Interviewer: Which surface of the Cu(+) exporting ATPase does this minibinder cover?

The target sequence is MTKIIMKLDTLTCPSCMTKIEGALNKMDGVKGVKVLFNASKIKAEVEPEIKGEALKQTVENLGYTVKDLKTKVSES

The starting binder is SEEAALEEELVRMAARLLRRRAGRRVSRRLRRVLRRIVRKHMRIMRRAGPHSRRETRRFVRRSMLEIIEMAFERLGEGPSDAELEREMARIALN

Designer: It covers a hydrophobic patch formed by target Pro14, Met17 and Phe37, bordered by Glu21 and the stretch from Val35 to Ala39, mainly with its second and third helices. All structures and binding outcomes here are computational estimates, and none has been measured.

Interviewer: Binder Glu66 packs against target Leu36 and hydrogen-bonds to the Phe37 backbone, while binder Ile67 touches target Asn38. What if both become Gln?

Designer: The design is far less likely to bind, by the model, and has no reliable placement. Gln may accept backbone hydrogen bonds less well than charged Glu, though either substitution could be responsible.

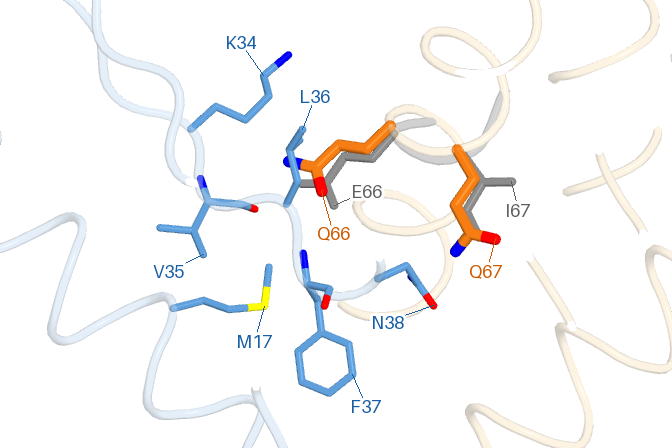
Glu66 to Gln and Ile67 to Gln are overlaid on the earlier pose near target Leu36, Phe37 and Asn38, with old side chains gray, new ones orange and target residues blue. Only one of the repeated predictions is pictured each time, with dashes for its possible hydrogen bonds; the text goes by what most predictions agree on, which may be fewer bonds.

Interviewer: What about Arg62 to Gln, Glu66 to Asp and Ala92 to Glu? Arg62 forms a salt bridge with target Glu21 and a hydrogen bond to the target Val35 backbone. Ala92 grazes target Asn38.

Designer: Predicted affinity falls sharply, with no dependable pose. Gln and Asp may be too short to reach the original partners.

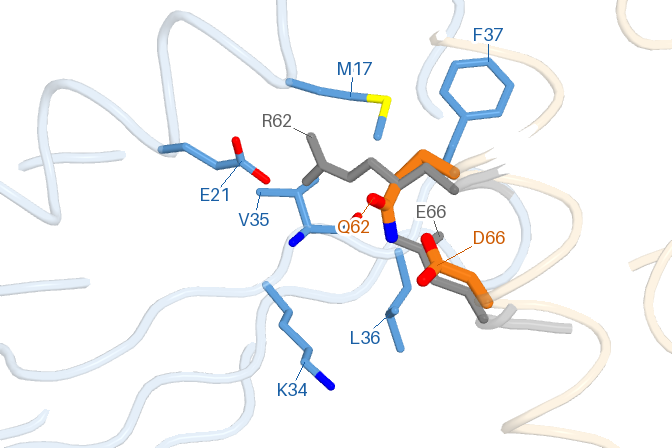
Glu66 to Asp and Arg62 to Gln appear with target Glu21, Val35 and Phe37.

Interviewer: Binder Phe59 lies against target Pro14, Met17 and Phe37. How does Phe59 to Trp fare, with Arg62 to Lys and Ala92 to His?

Designer: The modelled interface deteriorates badly, leaving the contacts uncertain. Trp may crowd the patch, and Lys lacks Arg's branched hydrogen-bonding tip.

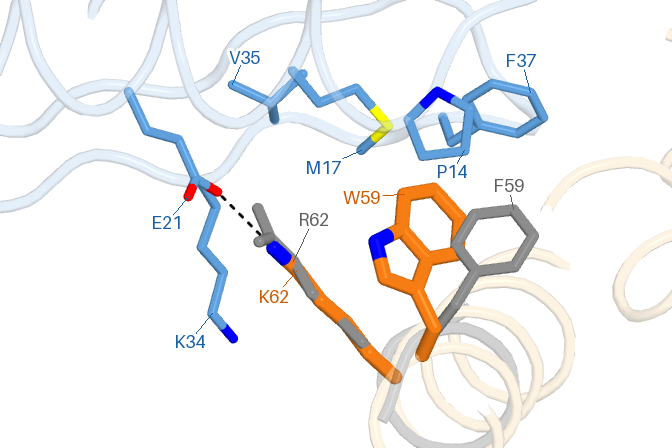
Phe59 to Trp and Arg62 to Lys appear with target Pro14, Met17, Glu21 and Phe37.

Interviewer: And Phe59 to Met on that patch, with Ile67 to Tyr and Ala92 to Ser beside target Asn38?

Designer: These are expected to reduce affinity. No clear pose emerges, but losing the flat ring of Phe59 could contribute.

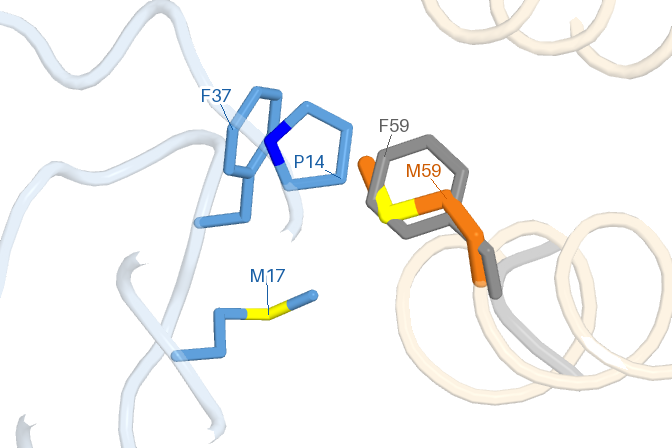
Phe59 to Met is shown with target Pro14, Met17 and Phe37.

Interviewer: Binder Ala48 only brushes target Pro14. What follows from Ala48 to Ile with Ile67 to Thr?

Designer: Binding is less likely, by the model, and the placement is unresolved. Ile may be too bulky at 48, or Thr may pack less well at 67.

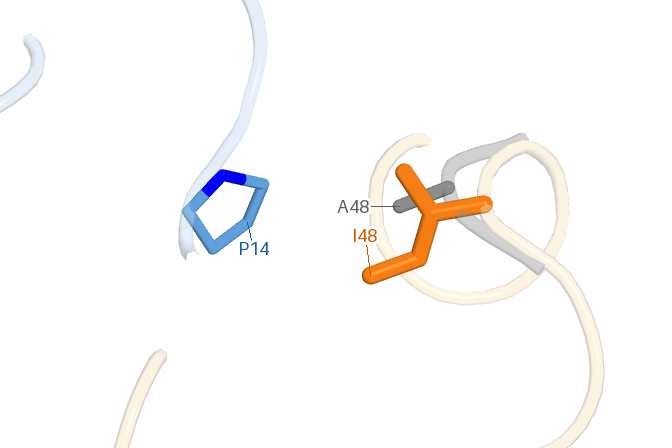
Ala48 to Ile is shown beside target Pro14.

Interviewer: Take Arg58 to Tyr and Ile91 to Leu. Arg58 has no lasting target contact, and Ile91 skims target Asn38.

Designer: The modelled interface improves, and this design replaces the start as the reference, the one to build on and compare against. Neither residue gains a contact, although binder Ala48 now rests against target Pro14. The effect may be indirect.

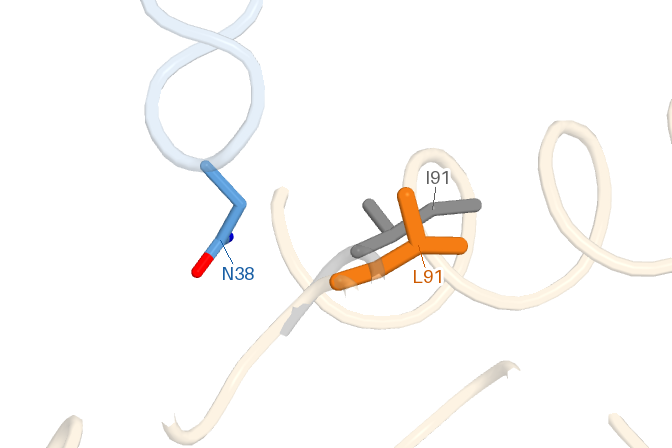
Ile91 to Leu is shown beside target Asn38.

Interviewer: Binder Glu66 now hydrogen-bonds to the backbone of target Phe37, Asn38 and Ala39. What about Glu66 to Tyr, with Phe59 to Arg on the patch?

Designer: A large loss of affinity is predicted, without a trustworthy pose. Tyr probably cannot reproduce those bonds, and Arg brings charge to a nonpolar surface.

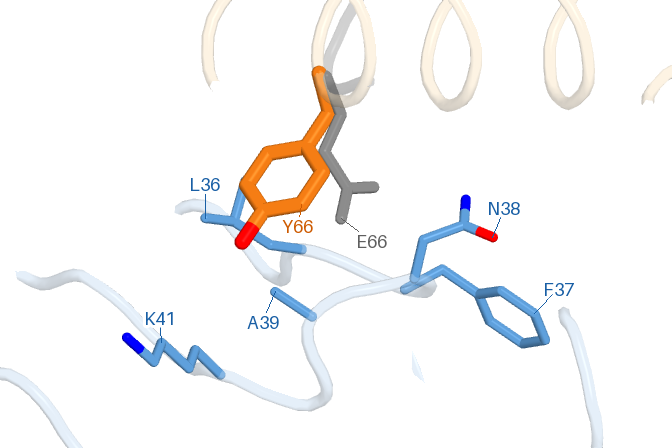
Glu66 to Tyr is overlaid on the earlier pose near target Phe37, Asn38 and Ala39.

Interviewer: And Glu66 to Ser at that backbone, with Ala48 to Arg against target Pro14?

Designer: By the model, this is much less likely to bind. The geometry is uncertain, but Ser seems too short and Arg may crowd the proline.

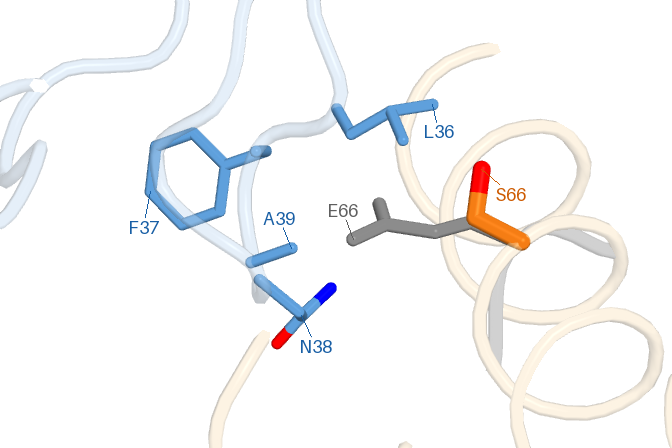
Glu66 to Ser is overlaid on the earlier pose near target Leu36 through Ala39.

Interviewer: Binder His41 hydrogen-bonds to target Asn38, while binder Leu10 makes no regular target contact. What do Leu10 to Asp and His41 to Leu do?

Designer: The modelled interface deteriorates greatly. Leu41 only grazes target Asn38, and Asp10 stays off the target. Asp might disturb the binder's own helical packing, so the lost bond need not be the cause.

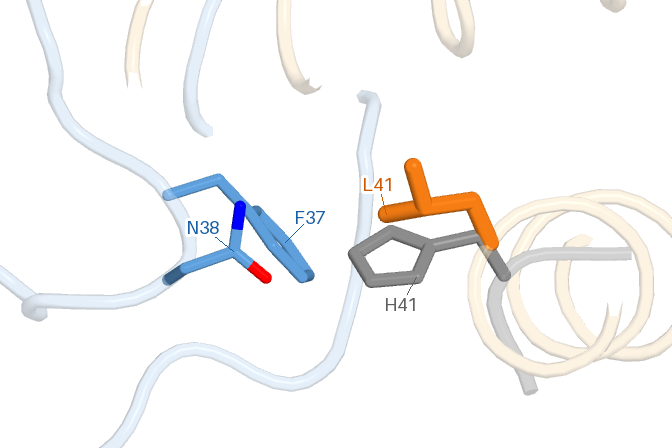
His41 to Leu appears with target Phe37 and Asn38.

Interviewer: Consider Phe59 to Val, Arg62 to Pro and Glu66 to Gly, at positions contacting the target's patch, Glu21 and backbone.

Designer: Expected affinity drops steeply, and no pose is convincing. All three lose reach, and Pro and Gly probably destabilize the third helix.

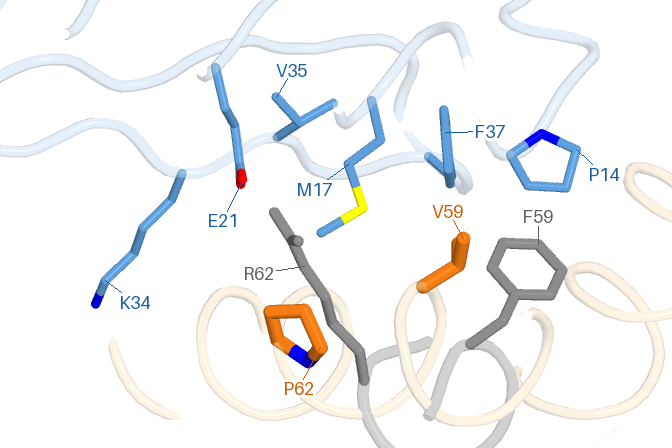
Phe59 to Val and Arg62 to Pro appear with target Met17, Glu21 and Phe37.

Interviewer: What if Glu66 stays, with Phe59 to Arg and Arg62 to Lys? Both old residues touch target Met17.

Designer: The design is far less likely to bind, by the model, and finds no settled position. Glu66 apparently cannot compensate for changing both.

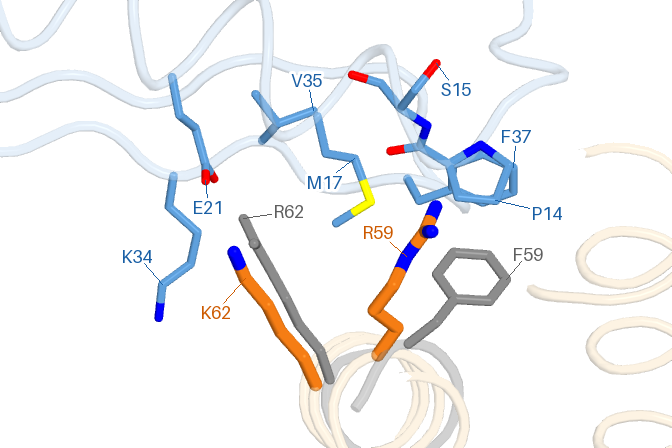
Phe59 to Arg and Arg62 to Lys are overlaid on the earlier pose near target Pro14, Met17 and Glu21.

Interviewer: Binder Ser63 lightly touches target Phe37 and Asn38. How about Ser63 to Glu, while reverting the noncontacting Tyr58 to Arg?

Designer: Predicted binding is much weaker, with no reliable contacts to inspect. A charge beside target Phe37 may be costly, and the reversion may contribute.

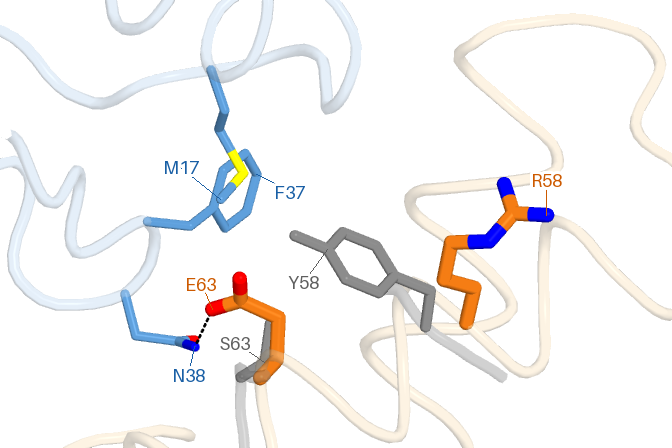
Ser63 to Glu and Tyr58 to Arg appear with target Met17, Phe37 and Asn38.

Interviewer: And Ser63 to Val with Met70 to Glu? Met70 rests against target Ala39.

Designer: The pair is expected to enhance affinity, and this becomes the reference. Val63 packs against target Phe37, while Glu70 meets target Leu36 and forms a salt bridge with target Lys43. Binder Ile67 loses its contact with target Asn38. Nonpolar Val plausibly suits the aromatic ring, but either substitution could supply the gain.

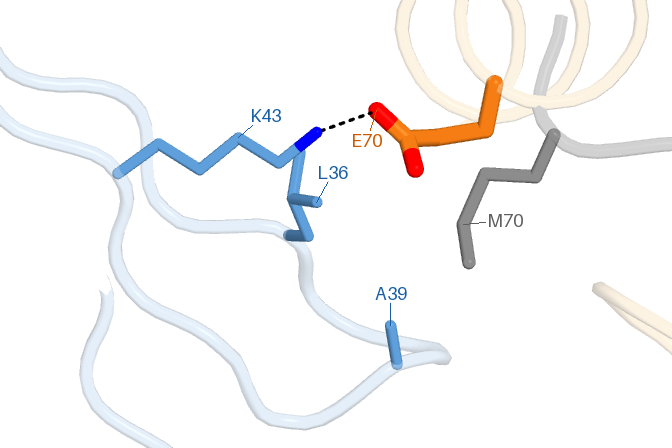
Met70 to Glu appears with target Leu36, Ala39 and Lys43.

Interviewer: Binder Ile44 touches target Pro14 and Phe37. What about Ile44 to Arg, with Ala4 to Glu outside the interface?

Designer: The modelled interface deteriorates severely. Arg44 still touches target Phe37 and bonds to the target Leu11 backbone, but leaves Pro14. Among other shifts, binder His41 loses its contacts. The new hydrogen bond probably cannot repay the lost nonpolar fit.

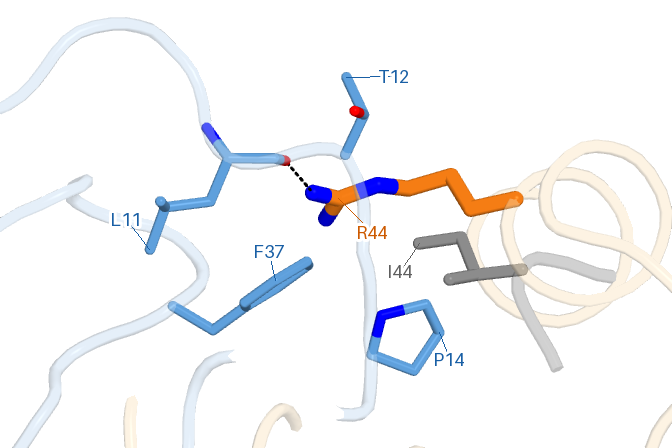
Ile44 to Arg appears with target Leu11, Pro14 and Phe37.

Interviewer: What about His41 to Tyr and Ala48 to Gly? His41 now contacts target Phe37 and Asn38, and Ala48 meets target Pro14.

Designer: Binding becomes less likely, by the model. Tyr41 keeps both contacts, but Gly48 scarcely reaches the proline, and binder Glu70 and Glu73 lose their salt bridges to target Lys43. Gly may cost both packing and helix stability.

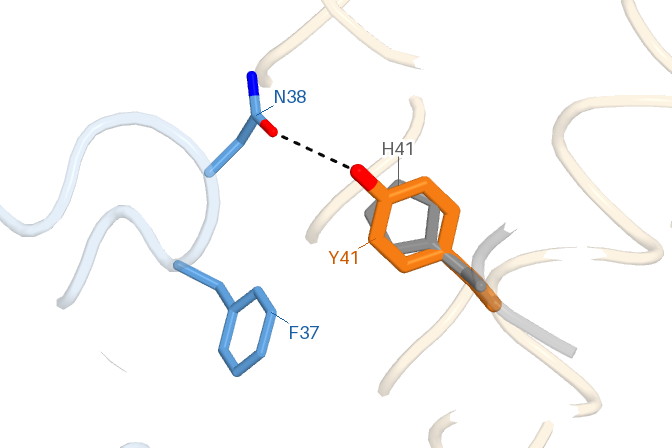
His41 to Tyr appears with target Phe37 and Asn38.

Interviewer: From those same contacts, take His41 to Leu, with Ala82 to Glu and Glu85 to Asp, both off the interface.

Designer: Predicted affinity rises, making this the reference. None of the new residues holds a target contact. Binder Ile67 regains target Asn38 and binder Leu91 forms a backbone hydrogen bond with it, while the bridges to target Lys43 disappear. These shifts do not clearly explain the gain, but the result casts suspicion on Leu10 to Asp in the earlier pairing.

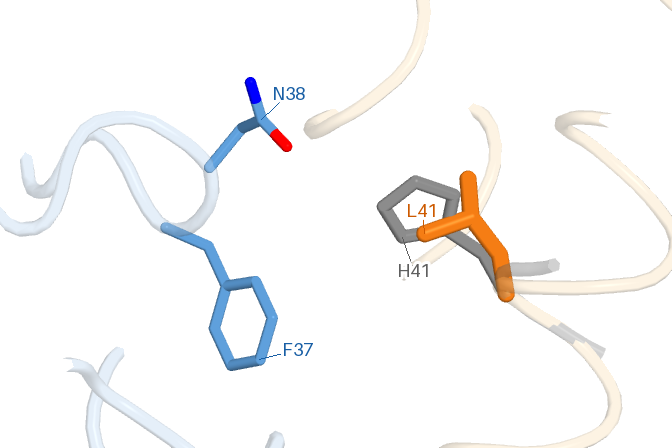
His41 to Leu is shown with target Phe37 and Asn38.

Interviewer: How do Tyr58 to Gly and Arg62 to Leu fare? Tyr58 now brushes target Glu21, and Arg62 engages target Met17, Glu21 and Val35.

Designer: They are expected to reduce affinity. Leu62 retains only target Met17, and Gly58 has no lasting contact. Losing the salt bridge and backbone bond is a likely cause, though Gly may also loosen the helix.

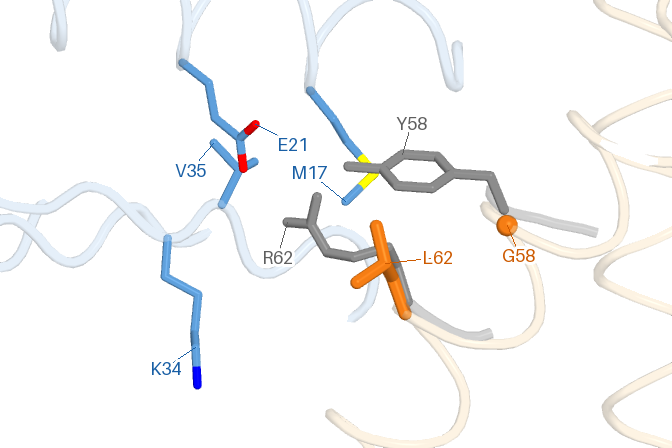
Arg62 to Leu and Tyr58 to Gly appear with target Met17, Glu21 and Val35.

Interviewer: And Met45 to Phe, Glu66 to Leu and Leu91 to Arg? The old residues contact target Pro14, Leu36 through Ala39, and Asn38, respectively.

Designer: The model makes binding far less likely and gives no secure pose. A Leu side chain cannot accept Glu66's hydrogen bonds, which may account for part of the loss.

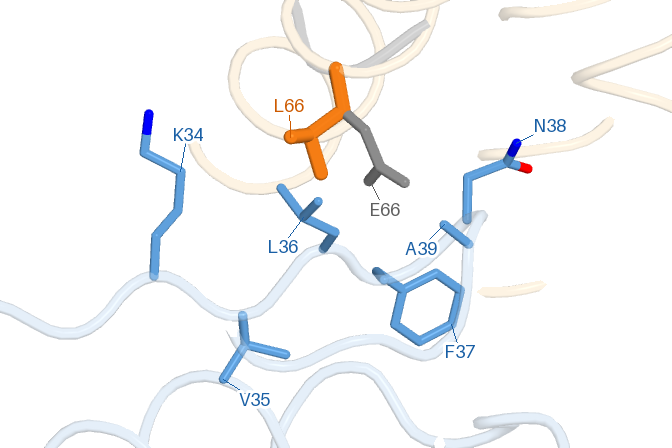
Glu66 to Leu is overlaid on the earlier pose near target Leu36 through Ala39.

Interviewer: Which design is best overall?

Designer: The one carrying His41 to Leu, Arg58 to Tyr, Ser63 to Val, Met70 to Glu, Ala82 to Glu, Glu85 to Asp and Ile91 to Leu. Its interface is confidently predicted, and by the model it is far more likely to bind than the start.

Its sequence is SEEAALEEELVRMAARLLRRRAGRRVSRRLRRVLRRIVRKLMRIMRRAGPHSRRETRYFVRRVMLEIIEEAFERLGEGPSDEELDREMARLALN

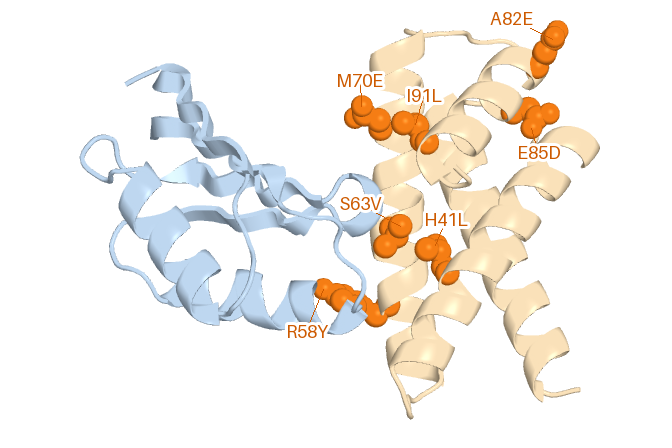
The final complex shows the target in pale blue and the binder in pale orange, with side chains that differ from the start as orange spheres.

Interviewer: What does this target want from a binder?

Designer: The predictions favor nonpolar cover over target Pro14, Met17 and Phe37, supplied by the binder's aromatic Phe59, with Ile44, Met45, Val63 and a small Ala48. They also favor two long, charged binder residues: Arg62 for target Glu21 and the Val35 backbone, and Glu66 for the target backbone from Phe37 to Ala39. Binder Ile67 and Leu91 meet target Asn38, whereas the His41 hydrogen bond and the bridges to target Lys43 appear dispensable.

The predictions disfavor charge on the hydrophobic patch, Gly or Pro in the contacting helices, and even conservative replacements of binder Phe59, Arg62 or Glu66. Because every design combines substitutions, these single-position preferences remain inferences.